Side-chain preferences of a minibinder for a sirtuin-type deacetylase

The site considered here asks a binder to meet nonpolar and charged groups within one small area. It lies on a deacetylase sirtuin-type domain-containing protein from Hyphomicrobiales, where helices from the two ends of the sequence present leucine, isoleucine and valine side chains alongside arginines and aspartates. Covering the nonpolar groups releases water, but covering a charge is costly unless it finds a partner. All structures and binding effects described below are computed predictions, not measurements.

Target sequence: MRFVEQGADVPDELVRAVTDGNATFLCGAGVSFRVNLPSFKQLTERVYARLGEAPDDEPAERSAIESKEYDRALRSLEKRTRRPGTPSRVREAVAQELSAPAVPFPDHLALLQLSRDRDGRPRLLTTNFDTLFERAAYDAGMLAVPSYAGVSMPRAGGDRDHGILHLHGRIADPTLNLDLTDLILTSADFGDAYLRSGWASRYIEDRMRLGALVLVGYGAEDAAMRLLLETLDADRDRFRDLHDIYAFELGTPISASIWKAKGIKPIEFSSYDAIYDTLAEFARYAKQPADYRRERLGQILGTGPVGGS

Starting minibinder, 67 residues: MSETTLSFDAAREIVEEMLEHGDEAELKFAQYLVFQLDRAAENGEDGVSLEPLRRRFEELMAEADAQ

Predicted structure:
Amino acid sequence: MRFVEQGADVPDELVRAVTDGNATFLCGAGVSFRVNLPSFKQLTERVYARLGEAPDDEPAERSAIESKEYDRALRSLEKRTRRPGTPSRVREAVAQELSAPAVPFPDHLALLQLSRDRDGRPRLLTTNFDTLFERAAYDAGMLAVPSYAGVSMPRAGGDRDHGILHLHGRIADPTLNLDLTDLILTSADFGDAYLRSGWASRYIEDRMRLGALVLVGYGAEDAAMRLLLETLDADRDRFRDLHDIYAFELGTPISASIWKAKGIKPIEFSSYDAIYDTLAEFARYAKQPADYRRERLGQILGTGPVGGS
Amino acid sequence: MSETTLSFDAAREIVEEMLEHGDEAELKFAQYLVFQLDRAAENGEDGVSLEPLRRRFEELMAEADAQ
């Protein structure tokens, strides 16, 4: 289904999965970047600047940055700047750089309206540390939307499987009565979450067995997630109960091949505005599909809006 | 009125969308649109007349609202 004239065609099976409450959106830093929060790259750079540090004297740290392995760079920076028995200066700097923006953020609300369970309650997964989804829910008057992070997330498919789910942890937000959680920030954090403890890997696999996963503003380029998704894709014939992964992303000459190599079905757009305009229209459709279709058909035929806002 | 016809490609897209996602009233409209497509093609026309489609749409929406 095409929601905007210049948008991509959203696969019919995904449209049904979303309307039936059988899809979970996994939102990354790209969503919050649109409202002036940093990307992981920019966050890393701002942490260096805030600490007054540079990688110049650290060959392995410099190499990690050049290779875009910012989690490894932050691991090295944290090791060399942390004093025993004191709070991490790196993690304090991360929390300081993720202040709520002064600008409106309607895209977070649209994603909450799309990412819902079968009872219509928000069920949204995010790798972001910021609290903009919780803020959007509060500002929209959504009642009883819980916020979870990391190992405290309820089991996928359990009785409490709804709310805003911070896969990589969340910063504090005193105005929403949200406490700081452990952040999955450095290569050591990712190694524990995905490999040693492996709770994040198990959670993603469990999520994929329950329904579709939809990536927005998330490239899945962190090594742990990329390897996990490639491994699950390689075994799809063995794991016949795994649902599809989709990505709403900007199209380039090679981008579809890159997504498919990770086992992801790309929905590719000509601009970021087309992505989020499509998501906004899709959110309106999913709320009242029959009313949306009736209104749109009336516009095409020149009968005007039927009513009902 | 800025247009008097709906293109064949646009008409086919509407039929496909209604077959995939439509309710009972929309499926009745899709059947009517297929009939108008076939008549327009048989008569050598380049599109489907909008006025019969508007009338049928309004009729079906009024029937659906009355139930």

In the starting model, binder helix 1 lies against target Met1, Asp12, Val15, Arg16, Arg293 and Leu297. Helix 2 meets target Arg293, Leu297 and Leu301, and helix 3 runs along the target from Arg294 to Thr303. Mutations always refer to the binder. Each variant is made from, and compared with, the best design so far, called the parent.

(1) Predicted engagement of the target by the E20R variant is essentially unchanged. In helix 1, binder Glu20 forms a salt bridge with target Arg16 but sits close to the like charge of target Asp12. Arginine pairs with Asp12 instead, while binder His21 loses its packing against target Arg293. With opposite target charges side by side, reversing the binder's charge probably exchanges one compromise for another. The starting design remains the parent.

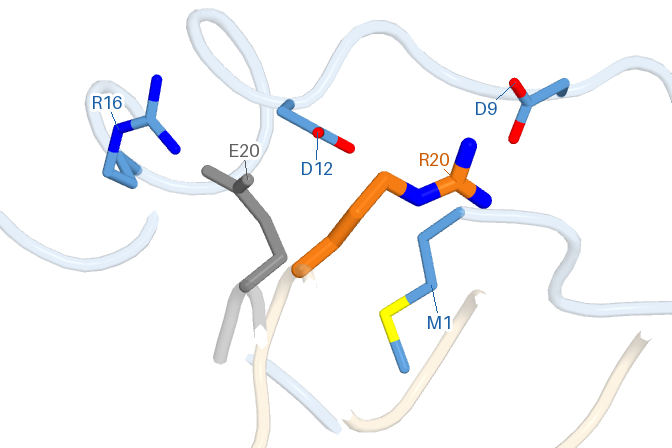
E20R is shown with the old side chain in gray, the new one in orange, and target Met1, Asp9, Asp12 and Arg16 in blue. Only one of the repeated predictions is pictured each time, with dashes for its possible hydrogen bonds; a bond that most other predictions lack is treated as absent in the text.

(2) Compared with the parent, the F29I+A64W variant is predicted to bind worse. Binder Phe29 in helix 2 rests on target Leu297 and Leu301, whereas Ala64 in helix 3 only grazes target Arg294. The variant cannot be placed reliably on the target, so its contacts are unknown. Isoleucine may be too short to cover both leucines, or tryptophan may crowd the edge of the interface. Neither mutation is kept.

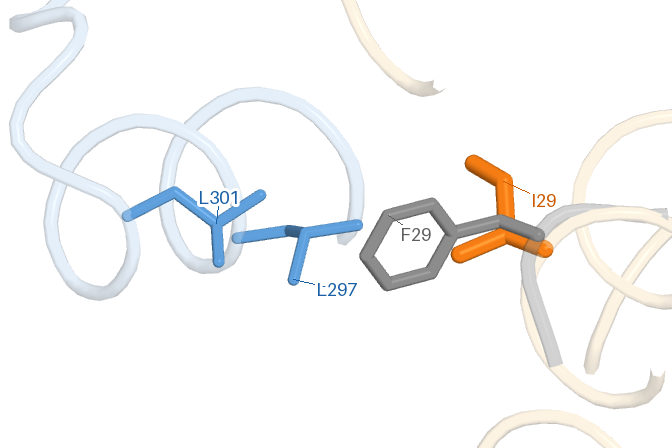
F29I is shown with target Leu297 and Leu301.

(3) For L53E, the prediction in brief is far worse binding. Binder Leu53 in helix 3 is one of several side chains surrounding target Leu301, and with glutamate there the model yields no dependable complex. The likely cause is the cost of stripping water from a carboxylate in a nonpolar cluster. The parent retains leucine.

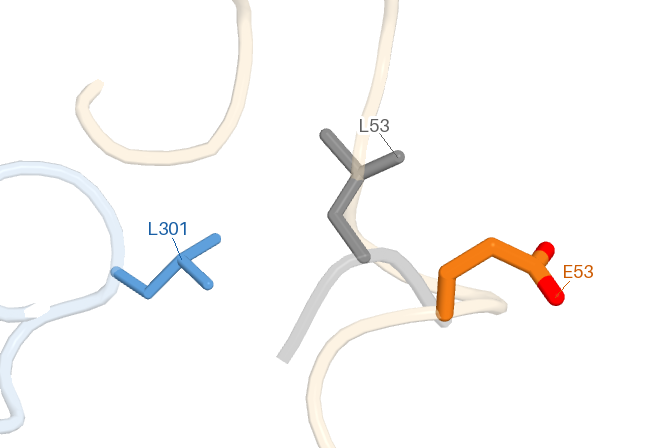
L53E is shown with target Leu301.

(4) If H21R+L53F is introduced, the expected result is severe impairment of binding. Binder His21 in helix 1 nestles among target Met1, Asp12, Val15 and Arg293, with a hydrogen bond to Asp12 and a backbone hydrogen bond to Arg293. Binder Leu53 contacts target Leu301. No credible arrangement emerges for the variant. A long cation may fit poorly beside target Arg293, and phenylalanine may overfill the leucine's space, but the two effects cannot be separated. The pair is discarded.

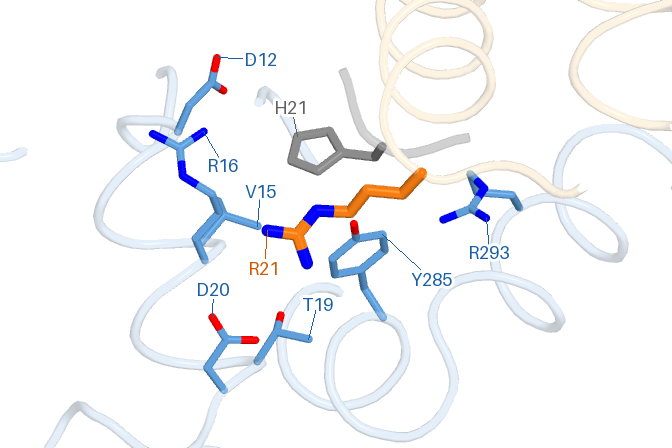
H21R is shown with target residues including Asp12, Val15, Arg16, Tyr285 and Arg293.

(5) The binder is changed by L6Y+G22E, and a large loss of predicted binding follows. Both positions lie in loops, where binder Leu6 brushes target Ile300 and binder Gly22 makes marginal contact with target Arg293. The variant has no well-defined binding mode, and such light contacts do not explain so large an effect. One possibility is disturbance of the binder's own fold, since glycine permits turns that other residues resist. The parent stands.

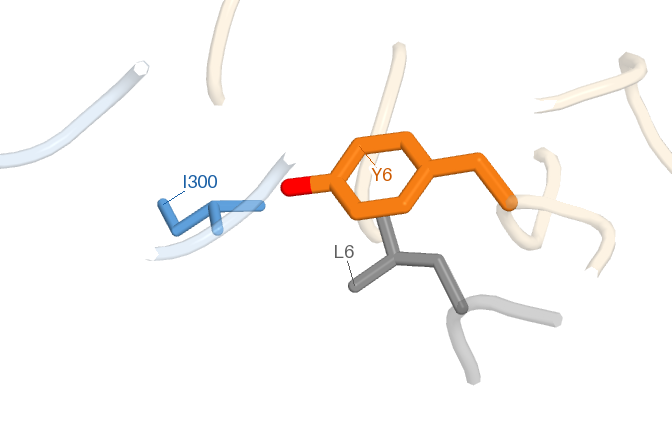
L6Y is shown with target Ile300.

(6) Consider R54S+M61E, which is predicted to hurt binding. In helix 3, binder Arg54 lies against target Leu301 and Thr303 and donates a hydrogen bond to the Leu301 backbone, while binder Met61 leans on target Arg294. The variant's position on the target is uncertain. Serine is probably too short to replace the arginine's contacts, and glutamate, although complementary in charge to Arg294, may not replace the methionine's packing. Both mutations are dropped.

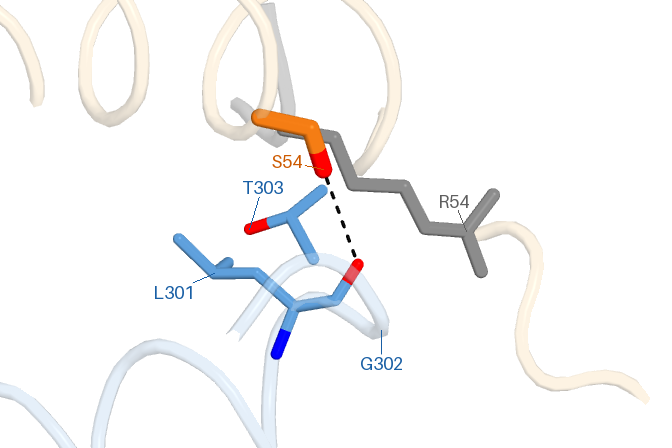
R54S is shown with target Leu301, Gly302 and Thr303.

(7) Modelled engagement of the target by the L6F+E17K variant falls sharply. In the parent, loop residue Leu6 scarcely reaches target Ile300, and Glu17 in helix 1 contacts target Met1. No trustworthy complex is obtained for the variant. An aromatic ring at binder position 6 is common to this variant and variant 5 and may be poorly accommodated, although the charge reversal at position 17 could equally be responsible. Neither change is carried forward.

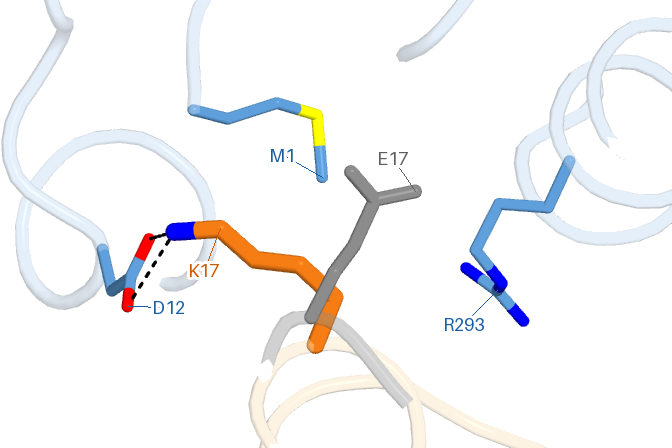
E17K is shown with target Met1, Asp12 and Arg293.

(8) Set against the parent, the E20A variant is predicted to bind better. Binder Ala20 gives up the salt bridge to target Arg16, but still touches target Asp12 and makes a backbone hydrogen bond to target Arg16. It also removes the negative charge beside Asp12. Taken with E20R, this suggests that a small neutral residue suits a spot where either charge would attract one target neighbour and repel the other. This variant becomes the parent.

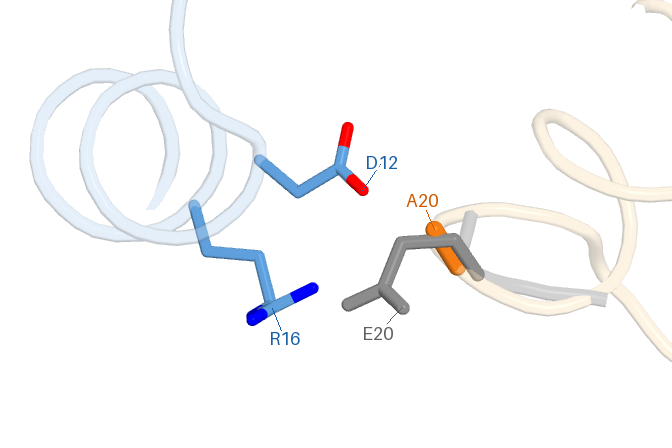
E20A is shown with target Asp12 and Arg16.

(9) For E16R+H21F, the computed outcome is better binding. Binder Glu16 in helix 1 has no persistent target contact, whereas the arginine replacing it forms a salt bridge with target Asp12. Binder Phe21 loses the histidine's hydrogen bond to Asp12 but keeps the backbone hydrogen bond to target Arg293, and its packing extends from target Asp12, Val15 and Arg293 to target Met1 and Arg16. Plausibly the ring fills the pocket more fully while the arginine satisfies the carboxylate, though their separate contributions are unknown. Both mutations enter the parent.

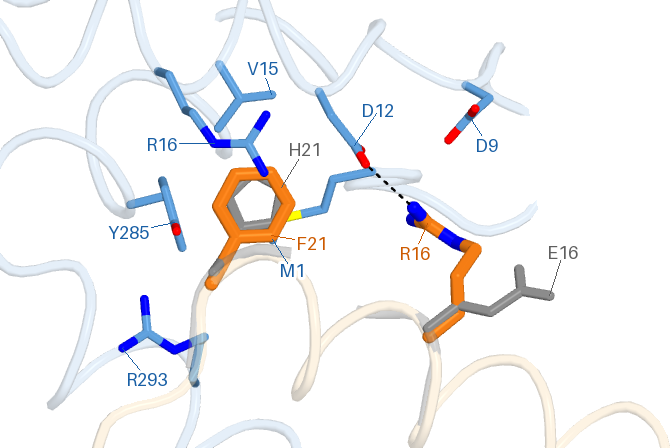
H21F and E16R are shown with target Met1, Asp9, Asp12, Val15, Arg16, Tyr285 and Arg293.

(10) If M1S+M18L is introduced, binding is expected to improve. Binder position 1 makes no lasting target contact as either methionine or serine. In helix 1, binder Leu18 sits on target Leu297 as Met18 does, while binder Phe29 and Phe57 lose contact with target Leu297 and Gly298, respectively. These contacts do not account for the gain. Leucine is less flexible than methionine and may cost less to order, but its effect is not isolated. The pair is carried forward.

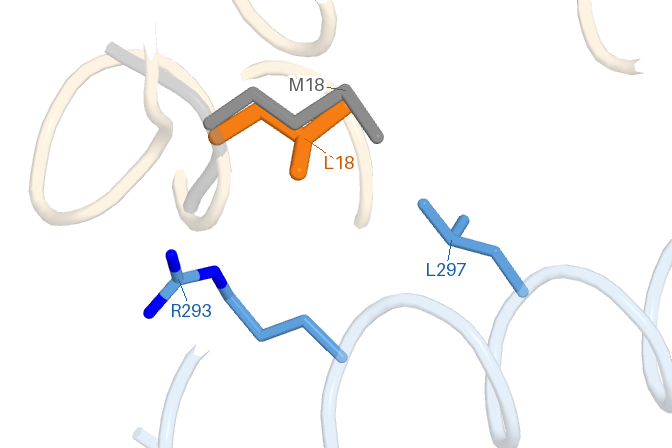
M18L is shown with target Arg293 and Leu297.

(11) The binder is altered by L6K+R16K, and weaker predicted binding follows. In the parent, binder Arg16 bridges both Asp9 and Asp12 of the target, whereas lysine there holds no steady contact. Binder Lys6, like the leucine, only skims target Ile300, but binder Ile14 loses its packing on target Leu297 and Ile300. The broad guanidinium group may span two carboxylates better than an amine can, although the lost nonpolar contacts could also matter. The parent is retained.

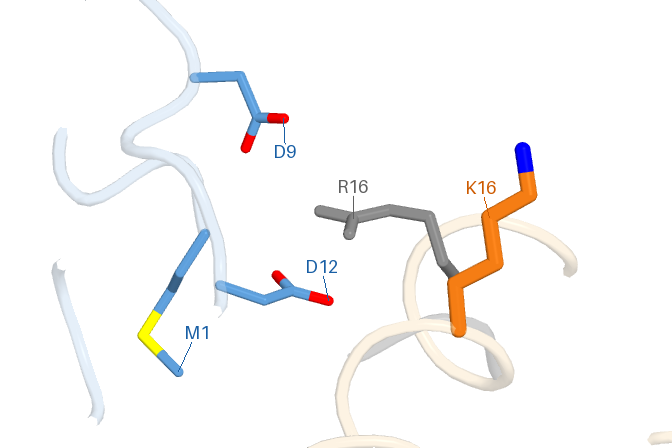
R16K is shown with target Met1, Asp9 and Asp12.

(12) Consider F57M, which weakens modelled binding. Binder Phe57 in helix 3 spans target Arg294, Leu297 and Leu301, while methionine reaches only Leu301. Binder Ile14 also loses contact with target Leu297, and the salt bridge to target Arg294 passes from binder Asp65 to Asp23. A broad, rigid ring appears to cover successive turns of the target helix in a way that a slender chain does not. Phenylalanine stays.

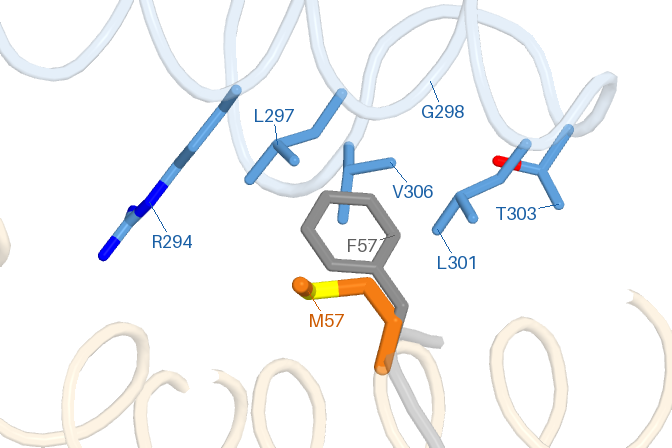
F57M is shown with target Arg294, Leu297, Gly298, Leu301, Thr303 and Val306.

(13) Predicted engagement of the target by the F21Y variant wanes. Binder Tyr21 keeps most of the phenylalanine's contacts and adds a hydrogen bond to target Asp12. However, it no longer touches target Arg16, and binder Ala20 loses its backbone hydrogen bond to that residue. Accommodating the hydroxyl may shift the ring and its helix at a cost that the new bond does not repay. The mutation is not adopted.

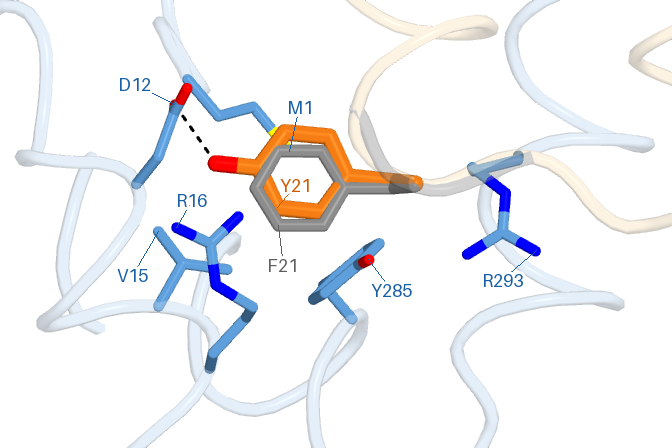
F21Y is shown with target Met1, Asp12, Val15, Arg16, Tyr285 and Arg293.

(14) Relative to the parent, the F29S+D65N variant is computed to bind far worse. Binder Phe29 in helix 2 covers target Leu301, and Asp65 near the end of helix 3 pairs with target Arg294. The variant's docking is unresolved. Serine removes a large nonpolar surface and asparagine removes the charge needed for a salt bridge, so either or both may contribute. The parent is unchanged.

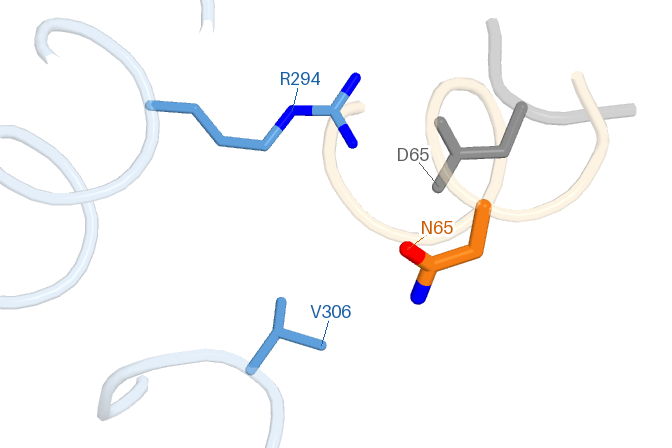
D65N is shown with target Arg294 and Val306, with the variant superimposed on the parent's pose.

(15) For F21E+E26F, the prediction is much weaker binding. Binder Phe21 occupies the pocket formed by target Met1, Asp12, Val15, Arg16 and Arg293, while Glu26 in helix 2 lies along target Arg293 and forms a salt bridge with it. No reliable complex results from the exchange. It probably mismatches both sites, bringing an acid toward target Asp12 and Val15 while depriving Arg293 of its partner. Neither mutation is kept.

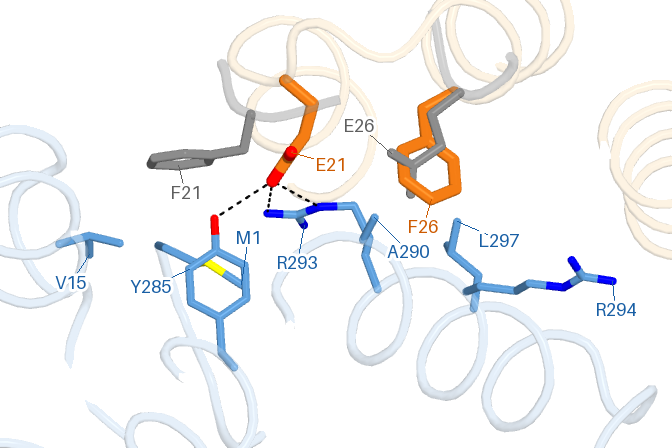
F21E and E26F are shown with target Met1, Val15, Tyr285, Ala290, Arg293, Arg294 and Leu297.

(16) If L50I+A64E is introduced, little change in binding is expected. In helix 3, binder Ile50 preserves the leucine's contact with target Leu301. Binder Glu64 forms a salt bridge with target Arg294, which alanine hardly reaches, and binder Asp23 also gains one as Asp65 loses its own. Rearranging acids around a single arginine seems to offer no net benefit, although opposing effects of the two mutations are not excluded. The parent stands.

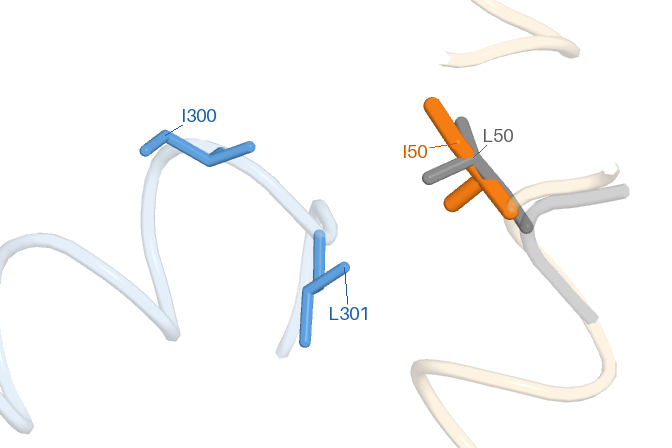
L50I is shown with target Ile300 and Leu301.

(17) The binder is changed by F21D, and predicted binding is greatly impaired. The ring contacts of binder Phe21 with target Met1, Asp12, Val15, Arg16 and Arg293 give way to a complex that cannot be modelled with confidence. Aspartate is presumably too small for the pocket and is repelled by target Asp12, consistent with the glutamate in variant 15. The parent keeps phenylalanine.

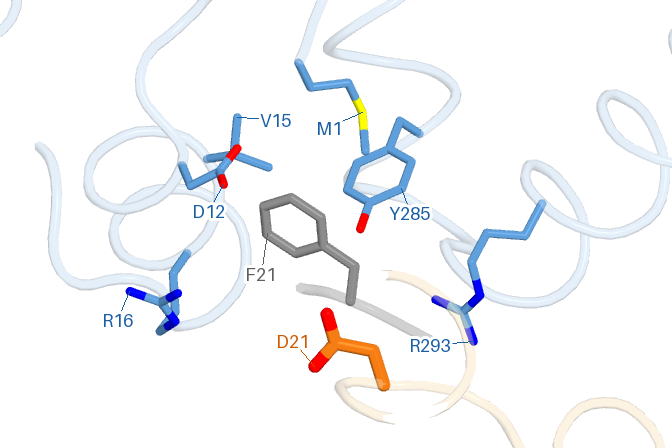
F21D is shown with target Met1, Asp12, Val15, Arg16, Tyr285 and Arg293.

The best design overall is variant 10, which carries M1S+E16R+M18L+E20A+H21F. It is predicted to bind far better than the starting design, and its interface is modelled with confidence.

Final sequence: SSETTLSFDAAREIVRELLAFGDEAELKFAQYLVFQLDRAAENGEDGVSLEPLRRRFEELMAEADAQ

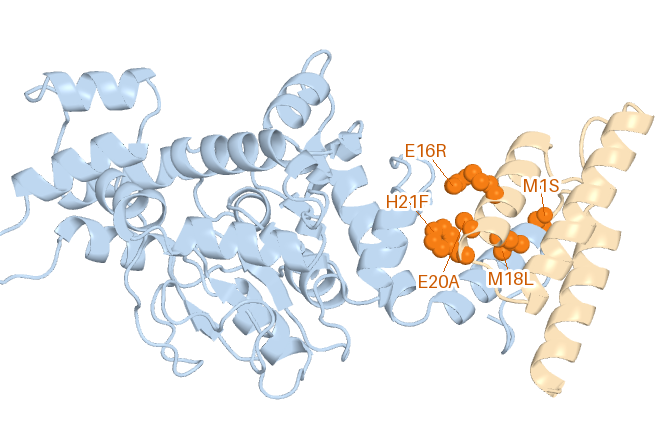
The final complex is shown with the target in pale blue, the binder in pale orange, and side chains that differ from the start as orange spheres.

The predictions favor a binder that covers target Leu297, Ile300 and Leu301 with nonpolar side chains, supplied here by Ile14, Leu18, Phe29, Leu50, Leu53 and Phe57. Single mutations support leucine over an acid at binder position 53 and an aromatic ring over methionine at 57. In the pocket between target Val15 and Arg293, they support phenylalanine at binder position 21 over tyrosine and especially aspartate, with a small neutral residue beside it at 20.

Around these contacts, the favored model pairs binder Arg16 with target Asp9 and Asp12, binder Glu26 with target Arg293, and a binder acid with target Arg294, while binder Arg54 bonds to the backbone of target Leu301. The evidence for these polar contacts is less direct because it comes from paired mutations, as does the case for leaving binder loop residues Leu6 and Gly22 alone. The predictions argue against placing acids in the nonpolar sites, shrinking the interface phenylalanines, or adding a hydrogen bond at the expense of close packing.